# A minibinder for the Bacillales spore coat protein

Target spore coat protein: MRQNEMWQPVLTELYNSLYGEQMVCSMSTELFHIPETQNLQGNSEMHASLVPASYHRVTATGSAQRLVNGESAPTIIATLVACIQNAERLDRDVHSGLLVMRDSAPAAFKPVLETIIRWQEHAELHLQKAKELTNQNIGAAPRVGYYTDLRHGKSCSCQRNRAVYY

Starting binder: ESLQEKELRERGKERRIFYRALPEQMGASPEEIEQMLKNVDEAVQLIADSILTWKALNGIDPDAD

A model of the two together, with the target as the first chain:
């Protein structure tokens, strides 16, 4: 399978995830313009995690794009994996904060919070799909006759020190 | 329409411009792009409706800032 065919589905899922997160960002930012919602319980914790989660999504998307473009450095795949994991961890805090915000919001604004939460769920779903596809690509990639063994020292004449390329 | 609502709609127009340009770069179909723009419009309208609902529940003129 060609590398762009292998990585394009990951890039597509990351784009869909980023779009959902941008809806969370834009809608939650509107709440700061509304006096009745600008100080909701959970809001500062939610934003403290949303900002770095966005950074990791953008970085993961850039890494996936480089893989689609034919770049193969192992650091690109490592960055992709790490950023997906970091965004996933931060999403739990974003989601929890949104639930607290919804529970404390005035009744008139609970439908807004419910919609933000649905966009957060959309972002999380597509991030999980990107994670699953990334793992499938890593597990399916041809091995160069070696695997990475960081404990195996450079003096080993066997080829147990594997390059991890995808 | 209050100043608050007008500003909300102006920010929504700016968001629509961004969402039209970005999906085309990533190869989204025209149908996907139109759905994304519809989602922005629905979000703006939902927020506007919630502001007006809150004003109504509190006896505030819908055009008050």
């Amino acid at each position: 399978m060609r590398q762009n065919e292998m990585w394009q589905p990951v890039l597509t899922e990351l784009y869909n995830s980023l779009y959902g997160e941008q809806m969370v960002c834009s809608m939650s930012t509107e709440l700061f313009h509304i006096p009745e919602t600008q100080n909701l319980q959970g809001n500062s914790e939610m934003h403290a995690s949303l900002v770095p989660a966005s950074y990791h999504r953008v970085t993961a998307t850039g890494s996936a794009q480089r893989l689609v473009n034919g770049e193969s450095a192992p650091t690109i795949i490592a960055t992709l994996v790490a950023c997906i994991q970091n965004a996933e961890r931060l999403d739990r805090d974003v989601h929890s904060g949104l639930l607290v915000m919804r529970d404390s919001a005035p009744a008139a604004f609970k439908p807004v919070l419910e919609t933000i939460i649905r966009w957060q769920e959309h972002a999380e779903l597509h991030l999980q799909k990107a994670k699953e596809l990334t793992n499938q690509n890593i597990g399916a990639a041809p091995r160069v006759g070696y695997y990475t063994d960081l404990r195996h020292g450079k003096s080993c004449s066997c080829q147990r020190n594997r390059a991890v390329y995808y | 329409e209050s100043l608050q609502e007008k500003e909300l709609r102006e920010r929504g127009k700016e968001r629509r411009i961004f969402y039209r340009a970005l999906p085309e770069q990533m190869g989204a179909s025209p149908e996907e792009i139109e759905q994304m723009l519809k989602n922005v419009d629905e979000a703006v309208q939902l927020i506007a409706d919630s502001i007006l609902t809150w004003k109504a529940l509190n006896g505030i003129d819908p055009d008050a800032d």

All structures and binding outcomes here are computed predictions, not laboratory measurements.

## Contacts along the two binder helices

Binder M26, in helix 1, rests against target Y15, and binder T53, in helix 2, against target A108. Is binding predicted to be better with M26V and T53R?

Result: No, far worse, so the starting design remains the baseline. Both new residues keep the same partners, and the contacts do not explain the loss.

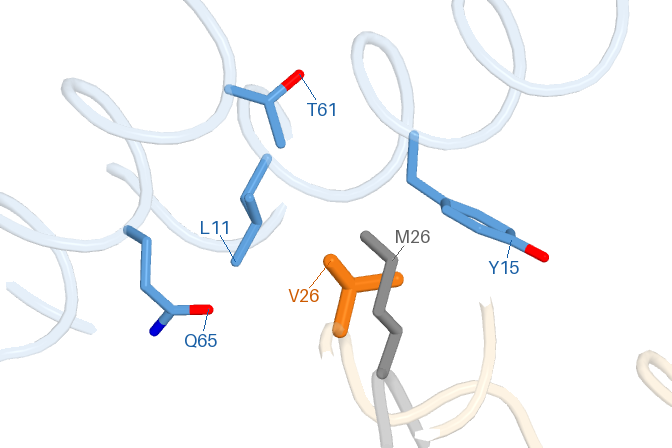
M26V near target L11 and Y15, with the old side chain gray, the new one orange and target residues blue. Only one of the repeated predictions is pictured each time, with dashes for its possible hydrogen bonds; the discussion ignores those that don't recur across predictions.

Binder R11, in helix 1, lies against target E30 and H33 and forms a salt bridge with E30. How does R11M compare with the baseline in predicted affinity?

Result: It falls far short, with no reliable placement on the target. Methionine is long but uncharged, so losing the salt bridge is the likely cause.

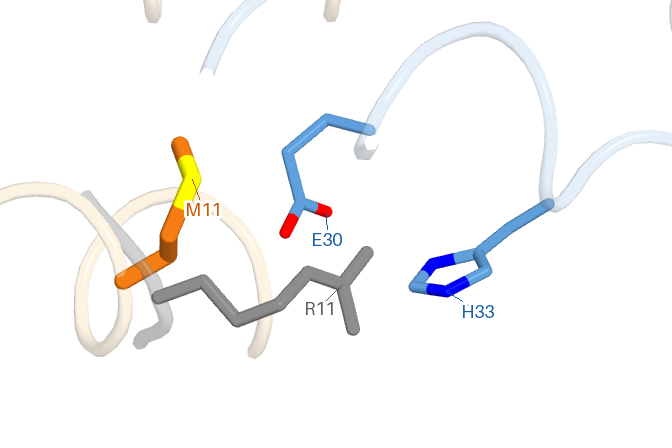
R11M beside target E30 and H33.

Binder R15 in helix 1 touches target S26, while binder L46 in helix 2 sits among target P111, V112 and T115. Do R15M and L46F improve modelled binding?

Result: No, a large regression, and the bound arrangement is uncertain. Losing a polar group or crowding the leucine's site could each be responsible.

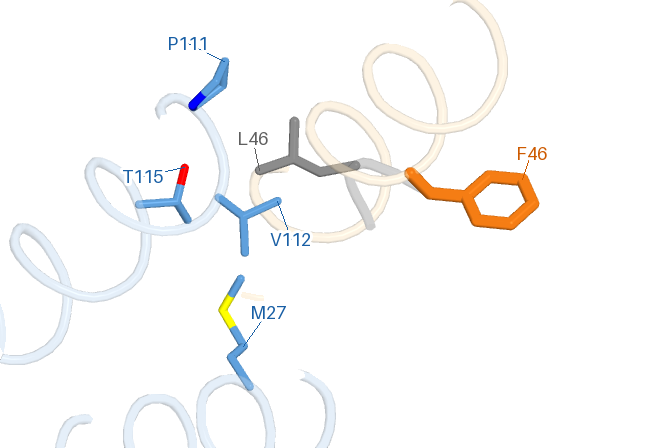
L46F overlaid on the baseline pose, near target P111, V112 and T115.

Return to binder R11 and its charge pairing with target E30. Is the binder expected to bind better with R11L?

Result: No, far worse, again without a dependable pose. Two different hydrophobic replacements now fare badly, which suggests that this position needs its positive charge.

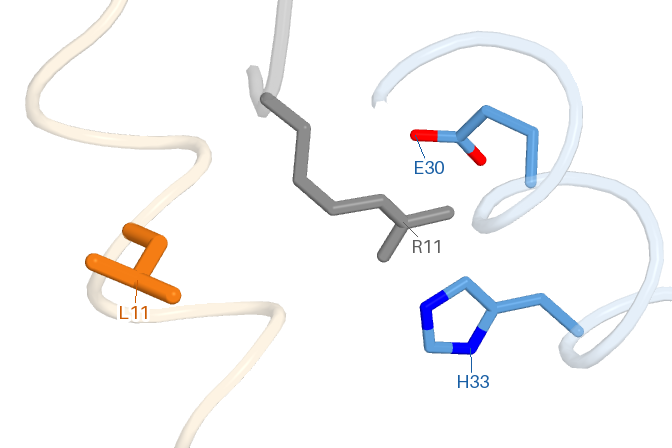
R11L overlaid on the baseline pose, beside target E30 and H33.

## The surfaces around target Q22 and A108

Binder Y19, in helix 1, covers target Y19, Q22 and M23. Binder S50, in helix 2, hydrogen-bonds to the backbone of target A108 and touches target F109. How does predicted affinity compare after Y19L and S50F?

Result: It falls far below the baseline, and the complex is poorly defined. Phenylalanine cannot make serine's hydrogen bond, though this design cannot separate the two mutations.

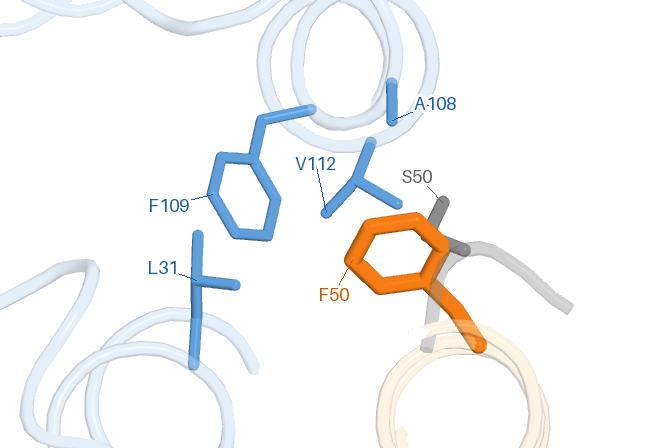
S50F among target L31, A108, F109 and V112.

Now change only binder Y19, removing its ring from target Y19, Q22 and M23. Does Y19T represent an improvement in predicted binding?

Result: Yes, an improvement, and Y19T enters the baseline. The threonine only grazes target Y19, but binder N39 gains a hydrogen bond to that residue, and binder M26 reaches target L11. The smaller side chain may let its neighbours settle differently.

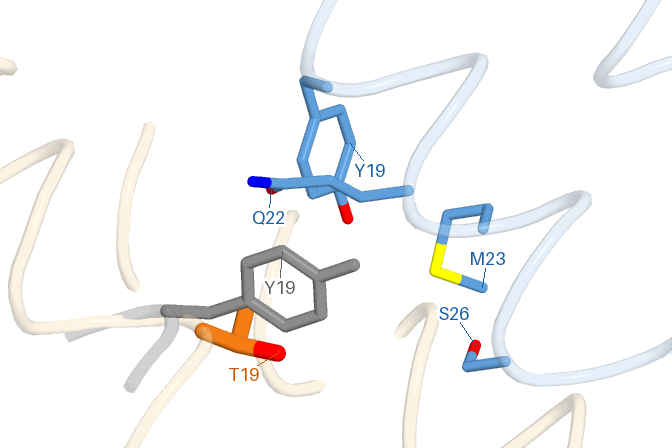
Y19T facing target Y19, Q22, M23 and S26.

## Target E30 and the surrounding patches

Binder Q4, early in helix 1, brushes target H33, I34 and P35. In helix 2, binder I47 contacts target E30 and V112, and binder W54 covers target E36, A108 and F109. Is modelled binding better with Q4V, I47R and W54K?

Result: No, far worse, with no trustworthy binding mode. Trading two hydrophobic contacts for charged side chains probably costs packing, although no single mutation can be blamed.

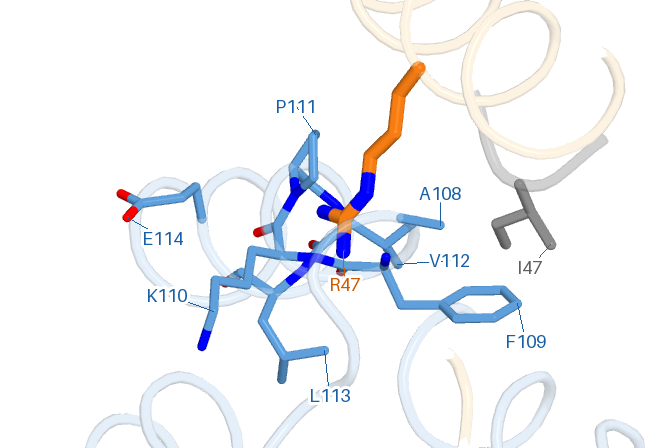
I47R overlaid on the baseline pose, near target F109, P111 and V112.

Binder L8, a turn from R11 in helix 1, leans on target E30. How does L8Y compare with the baseline in computed affinity?

Result: It falls far short, and its position on the target is unclear. A rigid aromatic ring may be too bulky beside the salt bridge.

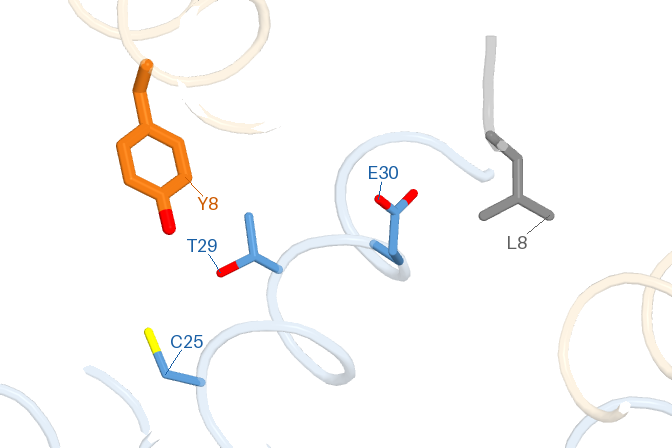
L8Y overlaid on the baseline pose, near target C25, T29 and E30.

Along helix 2, binder L46 meets target P111, V112 and T115, while binder S50 and W54 share target A108 and F109. Do L46Y, S50M and W54Y improve predicted binding?

Result: No, a large regression, with no dependable contacts to inspect. Two side chains grow, one shrinks and the serine hydroxyl disappears, which together plausibly spoil a close fit.

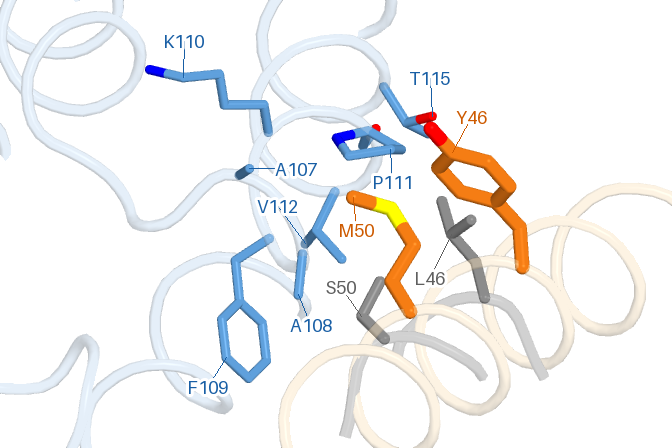
L46Y and S50M overlaid on the baseline pose, near target A108, F109, P111, V112 and T115.

Late in helix 1, binder L22 and M26 touch target Y15, with M26 also meeting target L11. Binder I47 lies against target E30 and V112. Is binding expected to be better with L22F, M26E and I47R?

Result: No, far worse, and the pose is uncertain. Charges again replace hydrophobic contacts. Both designs containing I47R fare badly, but neither tests it alone.

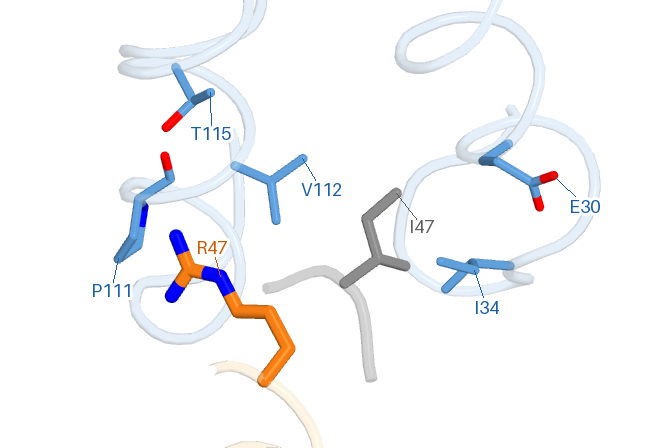
I47R overlaid on the baseline pose, near target E30, I34 and V112.

At the rim, binder Q4 skims target H33, I34 and P35, and binder L57 in helix 2 just reaches target A108. How does predicted affinity compare after Q4M and L57Y?

Result: It falls far below the baseline, with no convincing placement. Such light original contacts do not explain so large a loss.

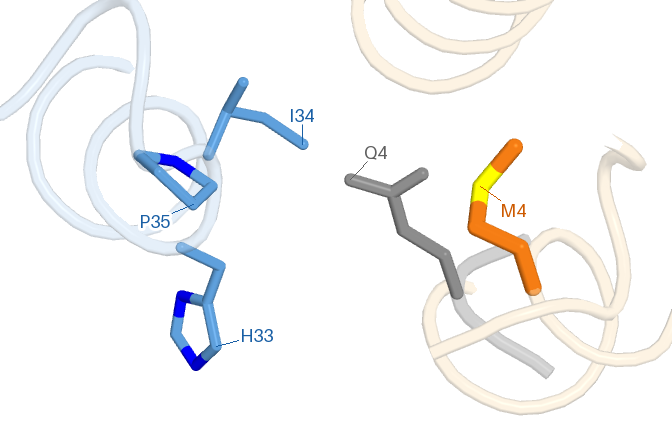
Q4M beside target H33, I34 and P35.

Consider binder S50 again, against target F109 and hydrogen-bonded to the backbone of target A108. Does S50F alone improve modelled binding?

Result: No, a large regression, leaving the complex ill defined. Here the mutation is isolated, and the likely reason is that it removes a hydrogen bond while forcing a ring into a small space.

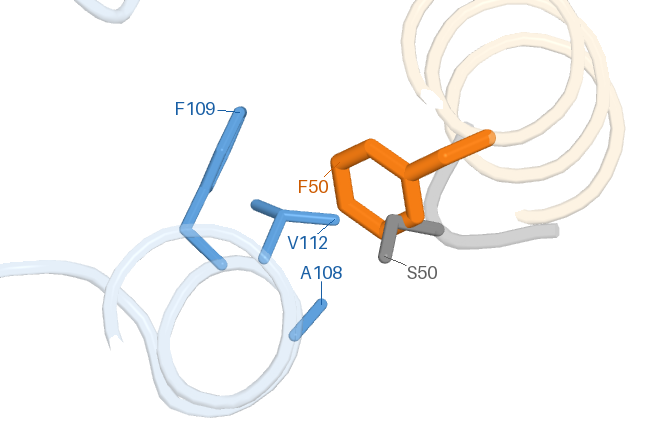
S50F beside target A108, F109 and V112.

## Along the target helix from Y15 to E30

In helix 2, binder N39 hydrogen-bonds to target Y19 and contacts target W119. Binder V40 grazes target M23, and binder L46 meets target P111, V112 and T115. Is predicted binding better with N39L, V40E and L46V?

Result: No, far worse, without a reliable pose. A lost hydrogen bond, a charge near methionine and a shorter hydrophobic side chain could all contribute.

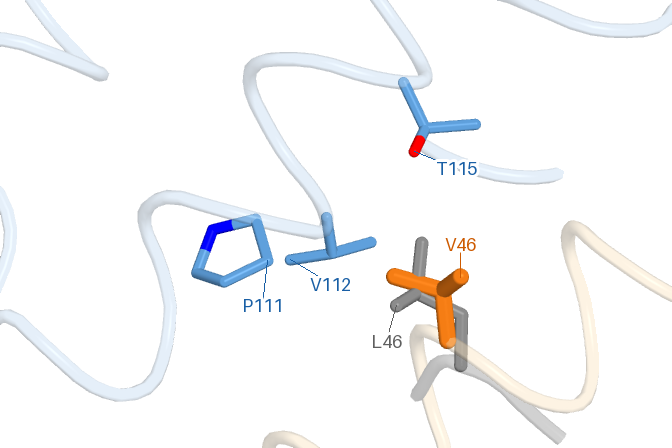
L46V facing target P111, V112 and T115.

Binder E5 in helix 1 has no consistent target contact, while binder A43 in helix 2 touches target M27. How does the design with E5I and A43M compare in expected affinity?

Result: It outperforms the baseline, and both mutations carry forward. Binder M43 spans target M23, S26 and M27, while binder I5 has no steady partner. Binder L22 and P23 lose contact with target Y15, and binder M26 with target L11. A flexible methionine fitting against two others plausibly explains the gain, although A43M is not tested alone.

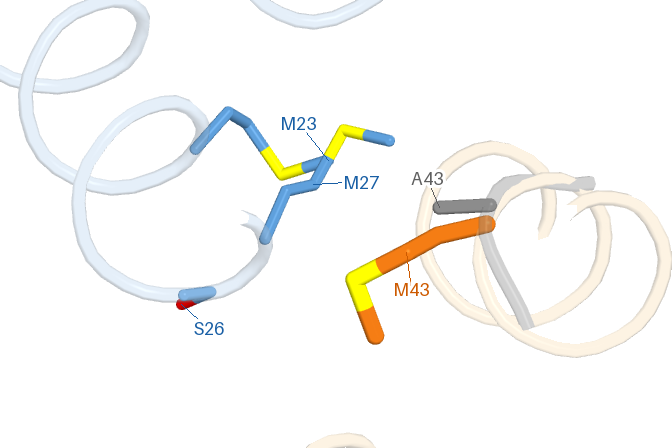
A43M against target M23, S26 and M27.

In helix 1, binder R15 now hydrogen-bonds to target S26 and forms a salt bridge with target E30, while binder T19 and P23 have no steady partners. Do R15Y, T19Y and P23G improve predicted binding?

Result: Yes, an improvement, and all three join the baseline. Binder Y15 hydrogen-bonds to target E30 and the backbone of target S26. Restored binder Y19 covers target Y19, Q22 and M23, now with hydrogen bonds to target S26 and the backbone of Q22 and M23. Binder F18 gains contact with target Q22, binder L22 meets target Y19, and binder Q25 hydrogen-bonds to target Y15, though binder M43 loses target S26.

Why might tyrosine suit position 19 now, when removing it helps in the starting design? Binder G23 has no steady target contact, but replacing proline may relax helix 1 and reposition the ring. The changes at binder positions 15 and 43 could matter too.

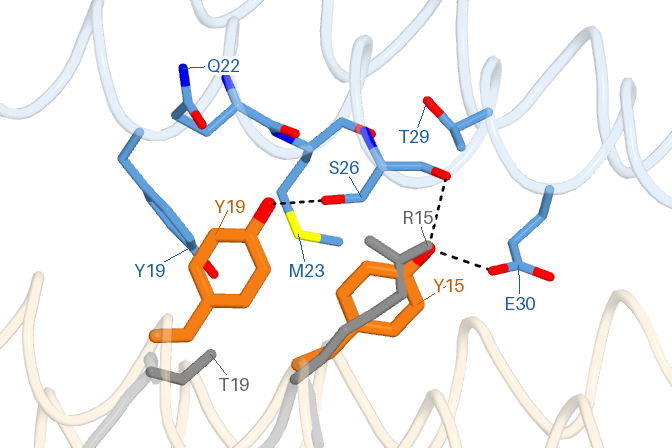
R15Y and T19Y along target Y19, Q22, M23, S26 and E30.

Binder L8 still rests against target E30. Is the binder predicted to bind better with L8S?

Result: No, about the same, so the baseline keeps leucine. Binder S8 hydrogen-bonds to target E30, and binder M43 trades target M23 for S26. The polar contact may offset the lost packing.

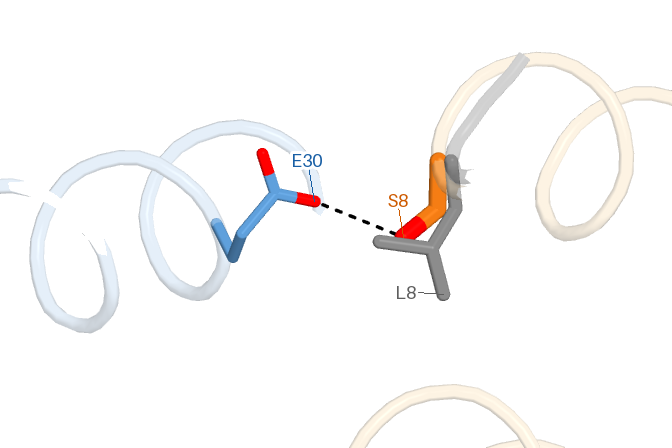
L8S beside target E30.

## The whole interface

The best design carries E5I, R15Y, P23G and A43M, with position 19 back at tyrosine, and is predicted to bind far better than the start.

Its sequence: ESLQIKELRERGKEYRIFYRALGEQMGASPEEIEQMLKNVDEMVQLIADSILTWKALNGIDPDAD

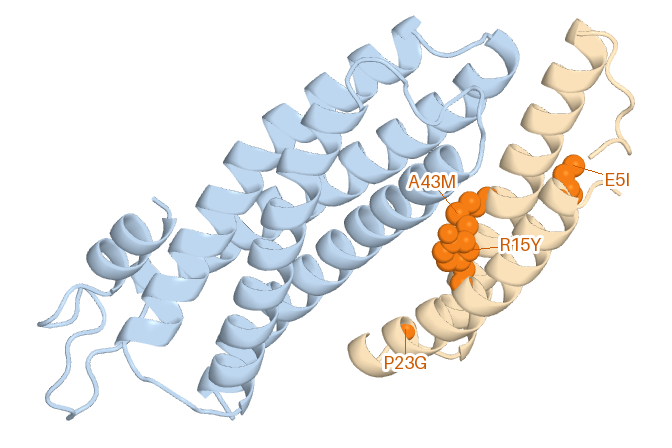
The final complex, with the target pale blue, the binder pale orange and side chains that differ from the start as orange spheres.

What does this target want? On binder helix 1, the predictions favor arginine at 11 to pair with target E30. They also favor tyrosines at 15 and 19, which both pack and hydrogen-bond around target S26, in combination with glycine at 23. Binder position 8 accepts leucine or serine.

On binder helix 2, they favor methionine at 43 against target M23 and M27, tested together with isoleucine at 5, and a small hydrogen-bonding serine at 50 beside target A108. Designs with several mutations suggest, less directly, keeping binder N39 polar and preserving the hydrophobic shapes of binder L46, I47 and W54.

The predictions argue against hydrophobic replacements for binder R11, aromatic bulk at positions 8 and 50, and, more tentatively, charges in place of the hydrophobic contacts.